Mutating a nanobody against a bacterial tetratricopeptide repeat protein

The target, a bacterial tetratricopeptide repeat protein: MIKTDPENALFHYMLGLEYLKAEHSGKAVEPLRESIRIKPDYSAAYRELGKALEKEEQTSEAIEIYEKGIDVAEEQGDLQTAKEMRVFVKRLHKK

The starting nanobody, numbered sequentially along the chain: EVQLVESGGGVVQPGGSLRLSCVASRITVRRNVMAWYRQTPGNQRDWLATIITERTKTYADSVKGRFTVSRDNAKNTVYLQMNSLRPEDTALYYCRDQNNGYWGQGTLVTVSS

Every structure and every effect on binding described here comes from computation, not experiment.

Round 1. The predicted outcome of T58I, in CDR2, is improved engagement of the target. Threonine only grazes target R33, whereas isoleucine rests against both R33 and R37. An arginine has a hydrocarbon stem beneath its charged tip, which probably suits a nonpolar neighbour. The gain comes even though binder Y37 loses its hydrogen bond to target R37 and binder I52 loses contact with target R33. T58I enters the running best.

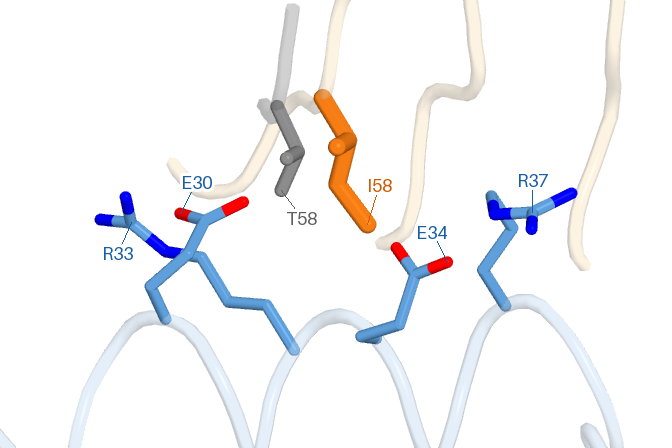
T58I near target R33, E34 and R37, with the old side chain gray, the new one orange and target residues blue. Each close-up shows one of several predicted models, with close polar atoms joined by dashes; a bond that most other predictions lack is treated as absent in the text.

Round 2. Given N32T in CDR1 and R55K in CDR2, predicted binding stays about level. Lysine keeps the arginine's contacts with target S60, E61 and E64, including the E64 salt bridge, and adds a hydrogen bond to S60. Position 32 loses its backbone hydrogen bond to target K68. Elsewhere, binder R31 settles against target D71 and binder I52 leaves target K68. Gains and losses may cancel, and neither mutation is kept.

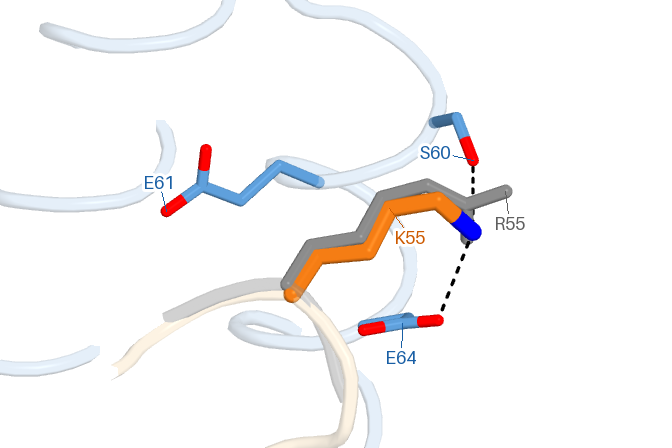
R55K beside target S60, E61 and E64.

Round 3. Engagement of the target by the R31N variant is predicted to wane sharply, and no reliable bound arrangement emerges. In the running best, this CDR1 arginine forms salt bridges with target D71 and E75, while its backbone hydrogen-bonds to target K68. Asparagine is short and neutral, so it presumably cannot replace that pairing with the acidic side chains. R31 stays.

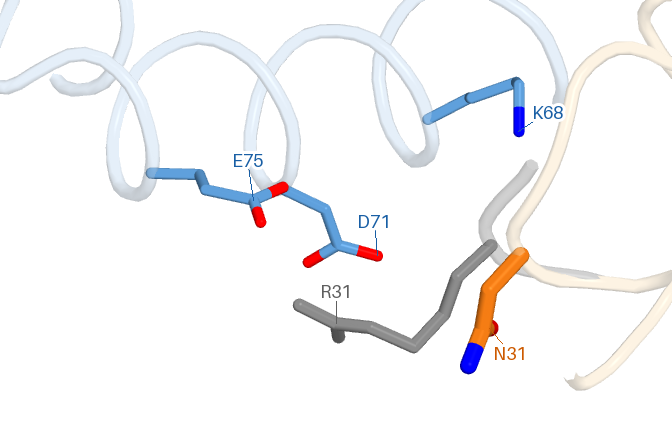
R31N with target K68, D71 and E75.

Round 4. If you make R30S and N32E in CDR1, expected binding goes down. Position 30 loses its backbone hydrogen bond to target K68, though position 32 keeps its own. Binder R31 also loses its salt bridge to target E75. Removing a positive charge and adding a negative one may be unfavourable near this acidic patch, but the mutations cannot be judged separately. Both are dropped.

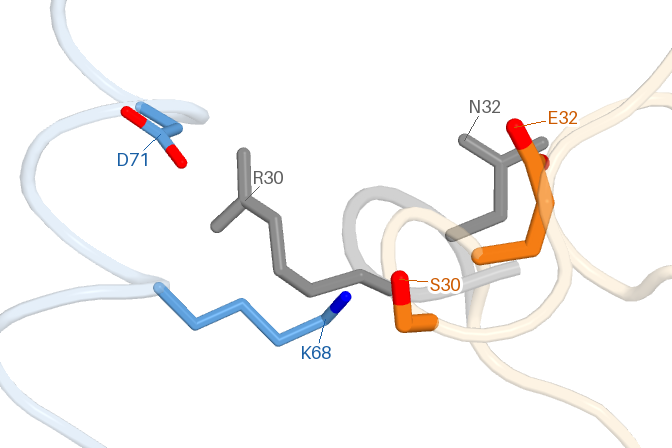
R30S and N32E near target K68 and D71.

Round 5. The predicted effect of E54N with T56N, both in CDR2, is much weaker binding, and the model cannot place the variant with confidence. Before the change, the backbone of binder E54 hydrogen-bonds to target E64. Binder T56 fits among target R33, E61 and I65 and hydrogen-bonds to E61. Asparagine may fit that niche poorly, or the change at 54 may disturb the loop. The running best is unchanged.

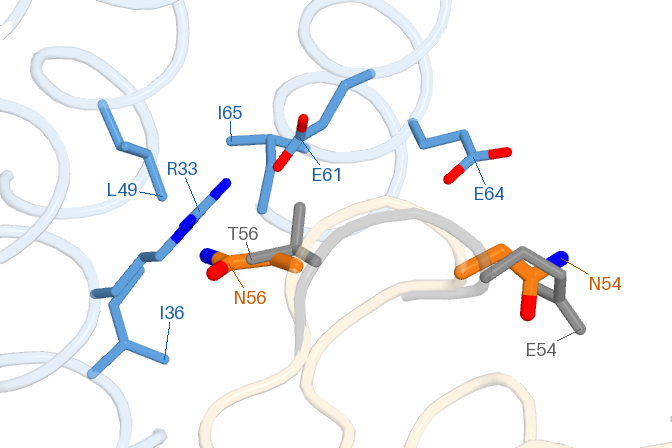
E54N and T56N laid onto the earlier design's pose, with target R33, E61, E64 and I65.

Round 6. Next is T50Y, in CDR2. The predicted call is greatly reduced binding, with no dependable model of the complex. The small threonine lies against target R37, as do binder W47 and I58. Tyrosine can pair well with arginine, but here there is probably no room for its ring. T50 is retained.

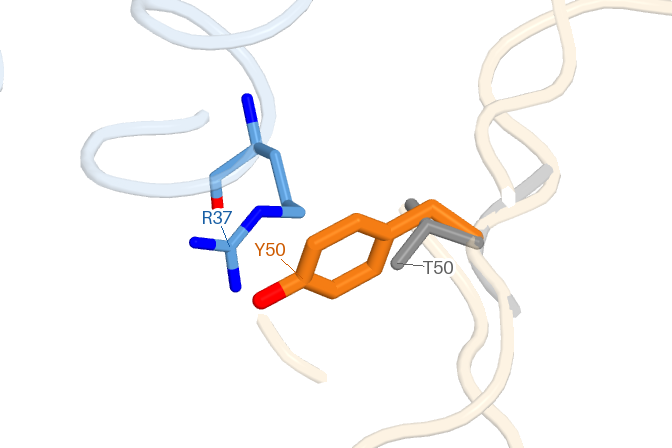
T50Y laid onto the earlier design's pose, beside target R37.

Round 7. The computed outcome of V33H in CDR1 with I58T in CDR2 is a large loss of engagement, leaving the binder's position uncertain. The pair replaces the valine resting on target P40 and the isoleucine lying on target R33 and R37. Restoring threonine undoes the gain of round 1, but the starting design forms an interface with T58, so histidine probably adds to the damage. Neither is kept.

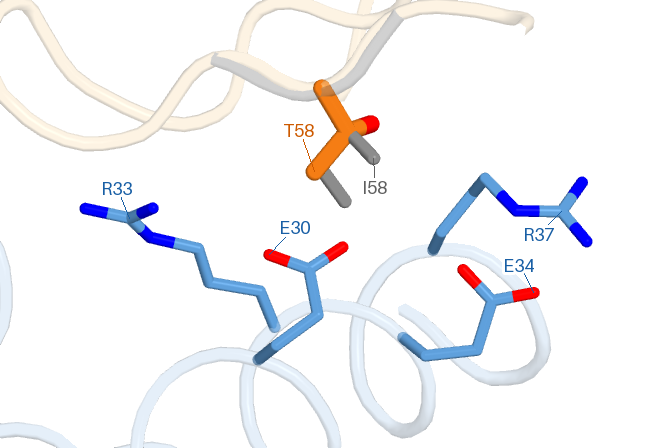
I58T laid onto the earlier design's pose, with target R33, E34 and R37.

Round 8. Given V33R alone, predicted binding drops steeply, and no trustworthy complex forms. Valine offers a compact nonpolar surface to the ring of P40, which lies in a target loop. Arginine is far longer and brings a positive charge toward a region holding target R37 and K68. Either crowding or repulsion could be responsible. V33 stays.

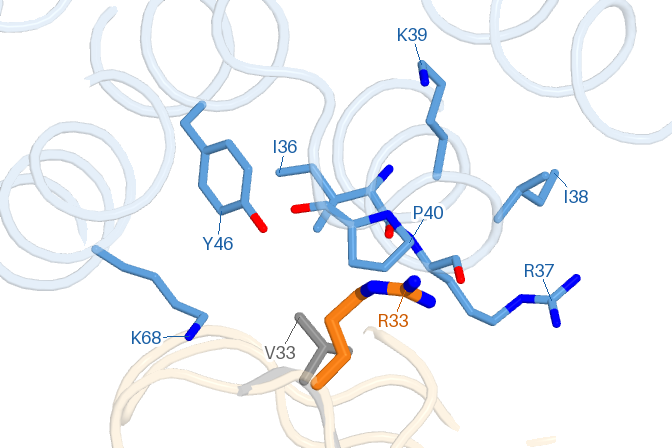
V33R laid onto the earlier design's pose, among target I36, R37, P40, Y46 and K68.

Round 9. Modelled engagement by the V33M variant wanes greatly, again without a convincing placement. Methionine is uncharged and nonpolar, so charge alone cannot explain the results at this position. Histidine, arginine and methionine all extend further than valine, which suggests that space against target P40 is tight. The running best keeps valine.

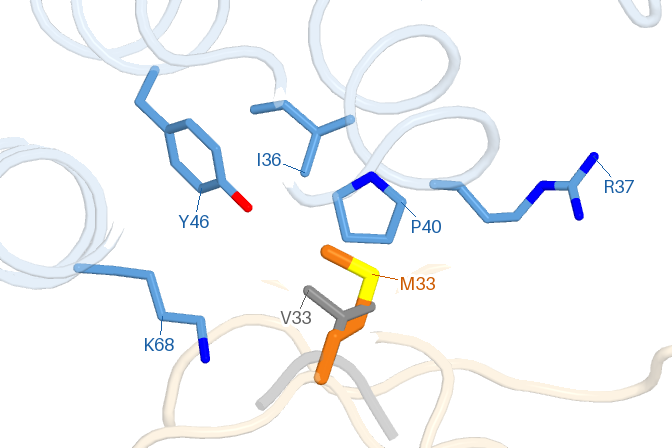
V33M among target I36, R37, P40, Y46 and K68.

Round 10. If you make I58L, expected binding stays roughly put. Leucine covers target R33 and R37 just as isoleucine does. Taken with round 1, this suggests that the site favours a nonpolar side chain of this size and cares little where it branches. I58 remains.

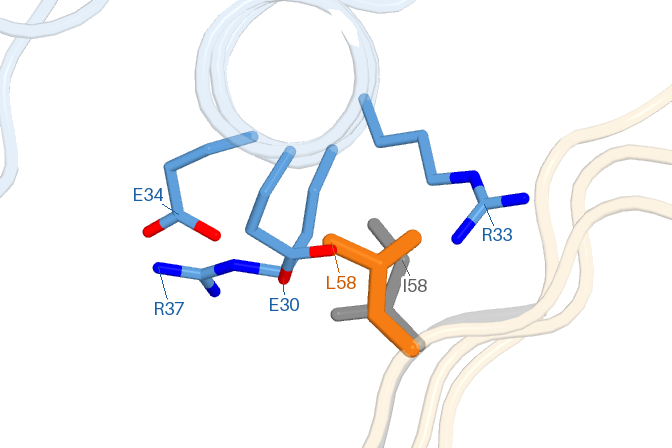
I58L beside target R33, E34 and R37.

Round 11. The expected effect of Q98N, in CDR3, is weaker binding. Glutamine hydrogen-bonds to the backbone of target R37, and so does the shorter asparagine. The contacts therefore do not explain the loss. Q98 stays in the running best.

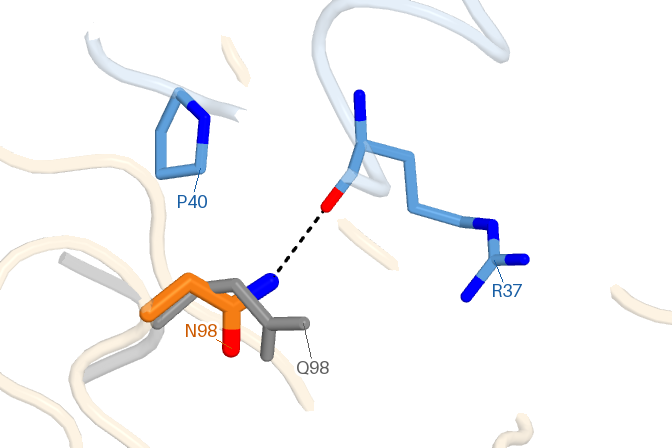
Q98N near target R37 and P40.

Round 12. For T56S, the predicted call is enhanced binding. Serine keeps the hydrogen bond to target E61 and the close fit against E61 and I65. Where threonine merely leans on target R33, serine hydrogen-bonds to it, and binder I52 regains contact with R33 as well. Removing the methyl group plausibly lets the hydroxyl sit better between these oppositely charged target residues. T56S joins T58I in the running best.

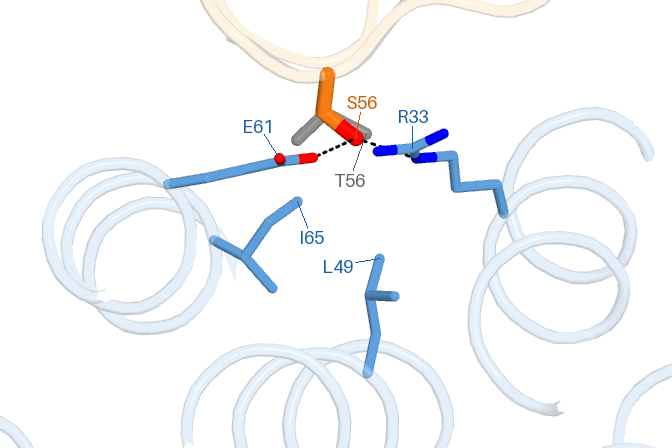
T56S among target R33, L49, E61 and I65.

Round 13. The predicted outcome of R55P is a heavy loss of engagement, with no credible bound structure. The arginine lies along target S60, E61 and E64, holding E64 through both a salt bridge and a backbone hydrogen bond. Proline has no charge and no backbone NH to donate, and it restricts the shape of the loop. Any of these could matter. R55 is retained.

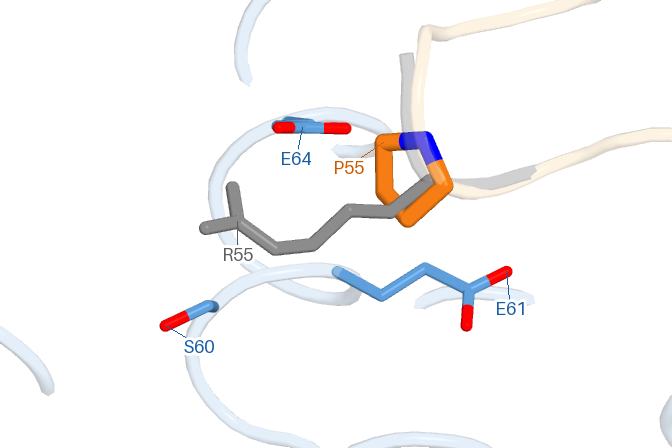
R55P laid onto the earlier design's pose, with target S60, E61 and E64.

Round 14. Given R55N and S56W, computed binding drops a long way, and the binder finds no well-defined position. Asparagine lacks the charge that pairs R55 with target E64. Tryptophan replaces the small hydroxyl linking target R33 and E61 with a bulky ring system. Both changes are plausible causes, and this variant cannot separate them. Both are discarded.

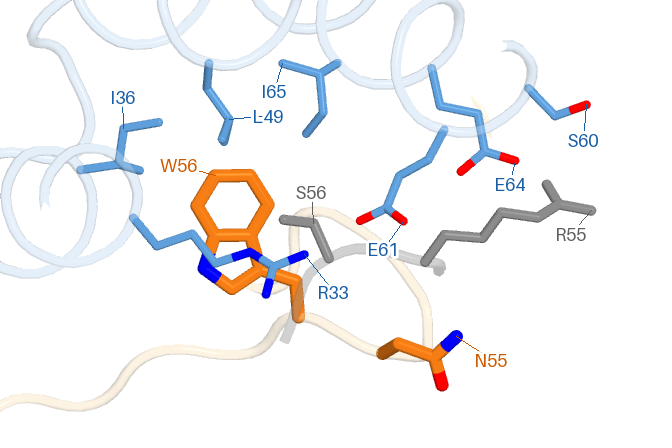
R55N and S56W near target R33, S60, E61, E64 and I65.

Round 15. Predicted engagement by the R96H variant persists almost unchanged. This CDR3 arginine only brushes target T4, and histidine makes no lasting contact with the target. Binder Q98 comes to rest on target P40, with no evident benefit. Position 96 seems peripheral, and the mutation is not adopted.

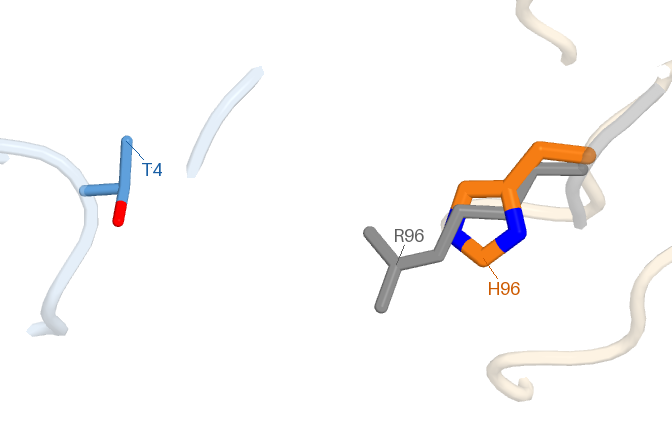
R96H near target T4.

Round 16. If you make T53V, in CDR2, expected binding goes down. Valine has nearly the shape of threonine and still sits against target E64, I65 and K68, but it has no hydroxyl to hydrogen-bond with E64. With the other contacts preserved, that bond is the likely source of the difference. T53 stays.

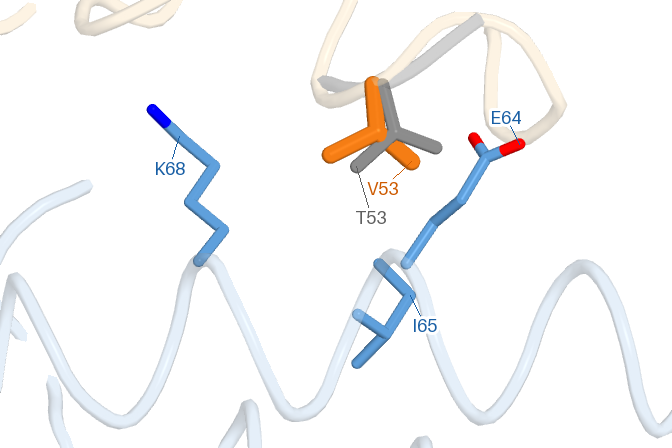
T53V against target E64, I65 and K68.

Round 17. The modelled effect of N99T, in CDR3, is binding that is neither clearly stronger nor weaker. Asparagine rests on target P40, while threonine hardly reaches it. Binder Q98 picks up contact with P40, which may compensate. The running best keeps N99.

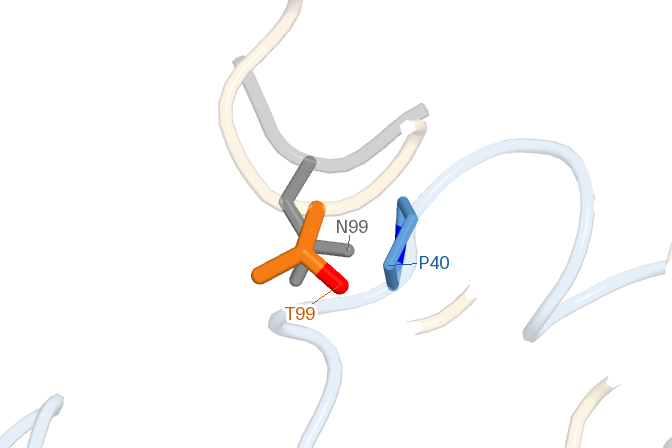
N99T beside target P40.

Round 18. Next come N32Y in CDR1 and Q98S in CDR3. The predicted call is enhanced binding. Tyrosine keeps the backbone hydrogen bond from position 32 to target K68. Serine gives up the hydrogen bond to the backbone of target R37 and only skims P40, while binder I52 loses contact with target K68. These contacts do not account for the gain, and neither mutation is tested alone. Both enter the running best.

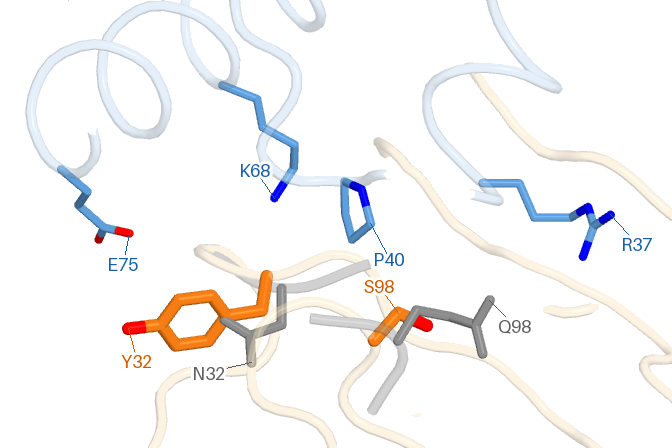
N32Y and Q98S with target R37, P40, K68 and E75.

The best design overall carries N32Y, T56S, T58I and Q98S. It has a confidently modelled interface and is predicted to bind far better than the starting nanobody.

Its sequence: EVQLVESGGGVVQPGGSLRLSCVASRITVRRYVMAWYRQTPGNQRDWLATIITERSKIYADSVKGRFTVSRDNAKNTVYLQMNSLRPEDTALYYCRDSNNGYWGQGTLVTVSS

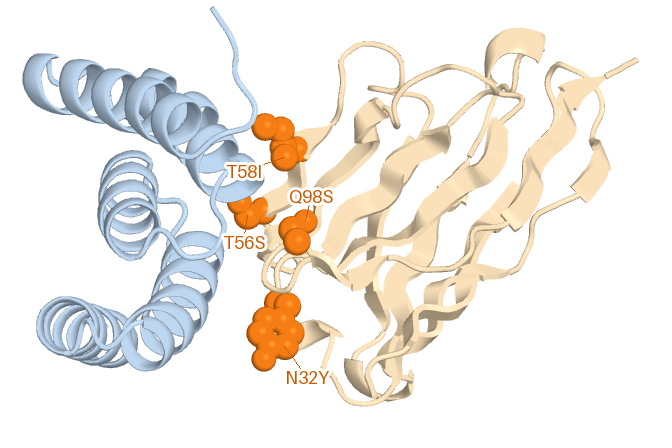
The final complex, with the target pale blue, the binder pale orange and the side chains that differ from the start as orange spheres.

The predictions favour an interface carried mainly by CDR2 and CDR1, with positive charge facing the acidic residues on the target's helices. Binder R31 pairs with target E75, and binder R55 with target E64. Lysine appears acceptable at 55, though it is seen only alongside another mutation. The backbone of binder positions 30 to 32 holds target K68. Framework R71 also lies near K68, a like-charge pairing whose cost is untested.

Small hydroxyl side chains are favoured in the middle of CDR2: threonine at 53 for target E64, and serine at 56 for target R33 and E61. Position 58 does best with isoleucine or leucine over the stems of target R33 and R37. Compact residues suit position 33, against target P40, and position 50, against target R37. In CDR3, positions 96 and 99 tolerate the changes tried, while Y32 and S98 are supported only as a pair.

The predictions argue against longer side chains at 33, tyrosine at 50, loss of the hydroxyl at 53, proline at 55, asparagine at 98 and loss of the positive charge at 31 or 55. Anything larger than threonine at 56 also looks risky, although that evidence comes only from paired mutations.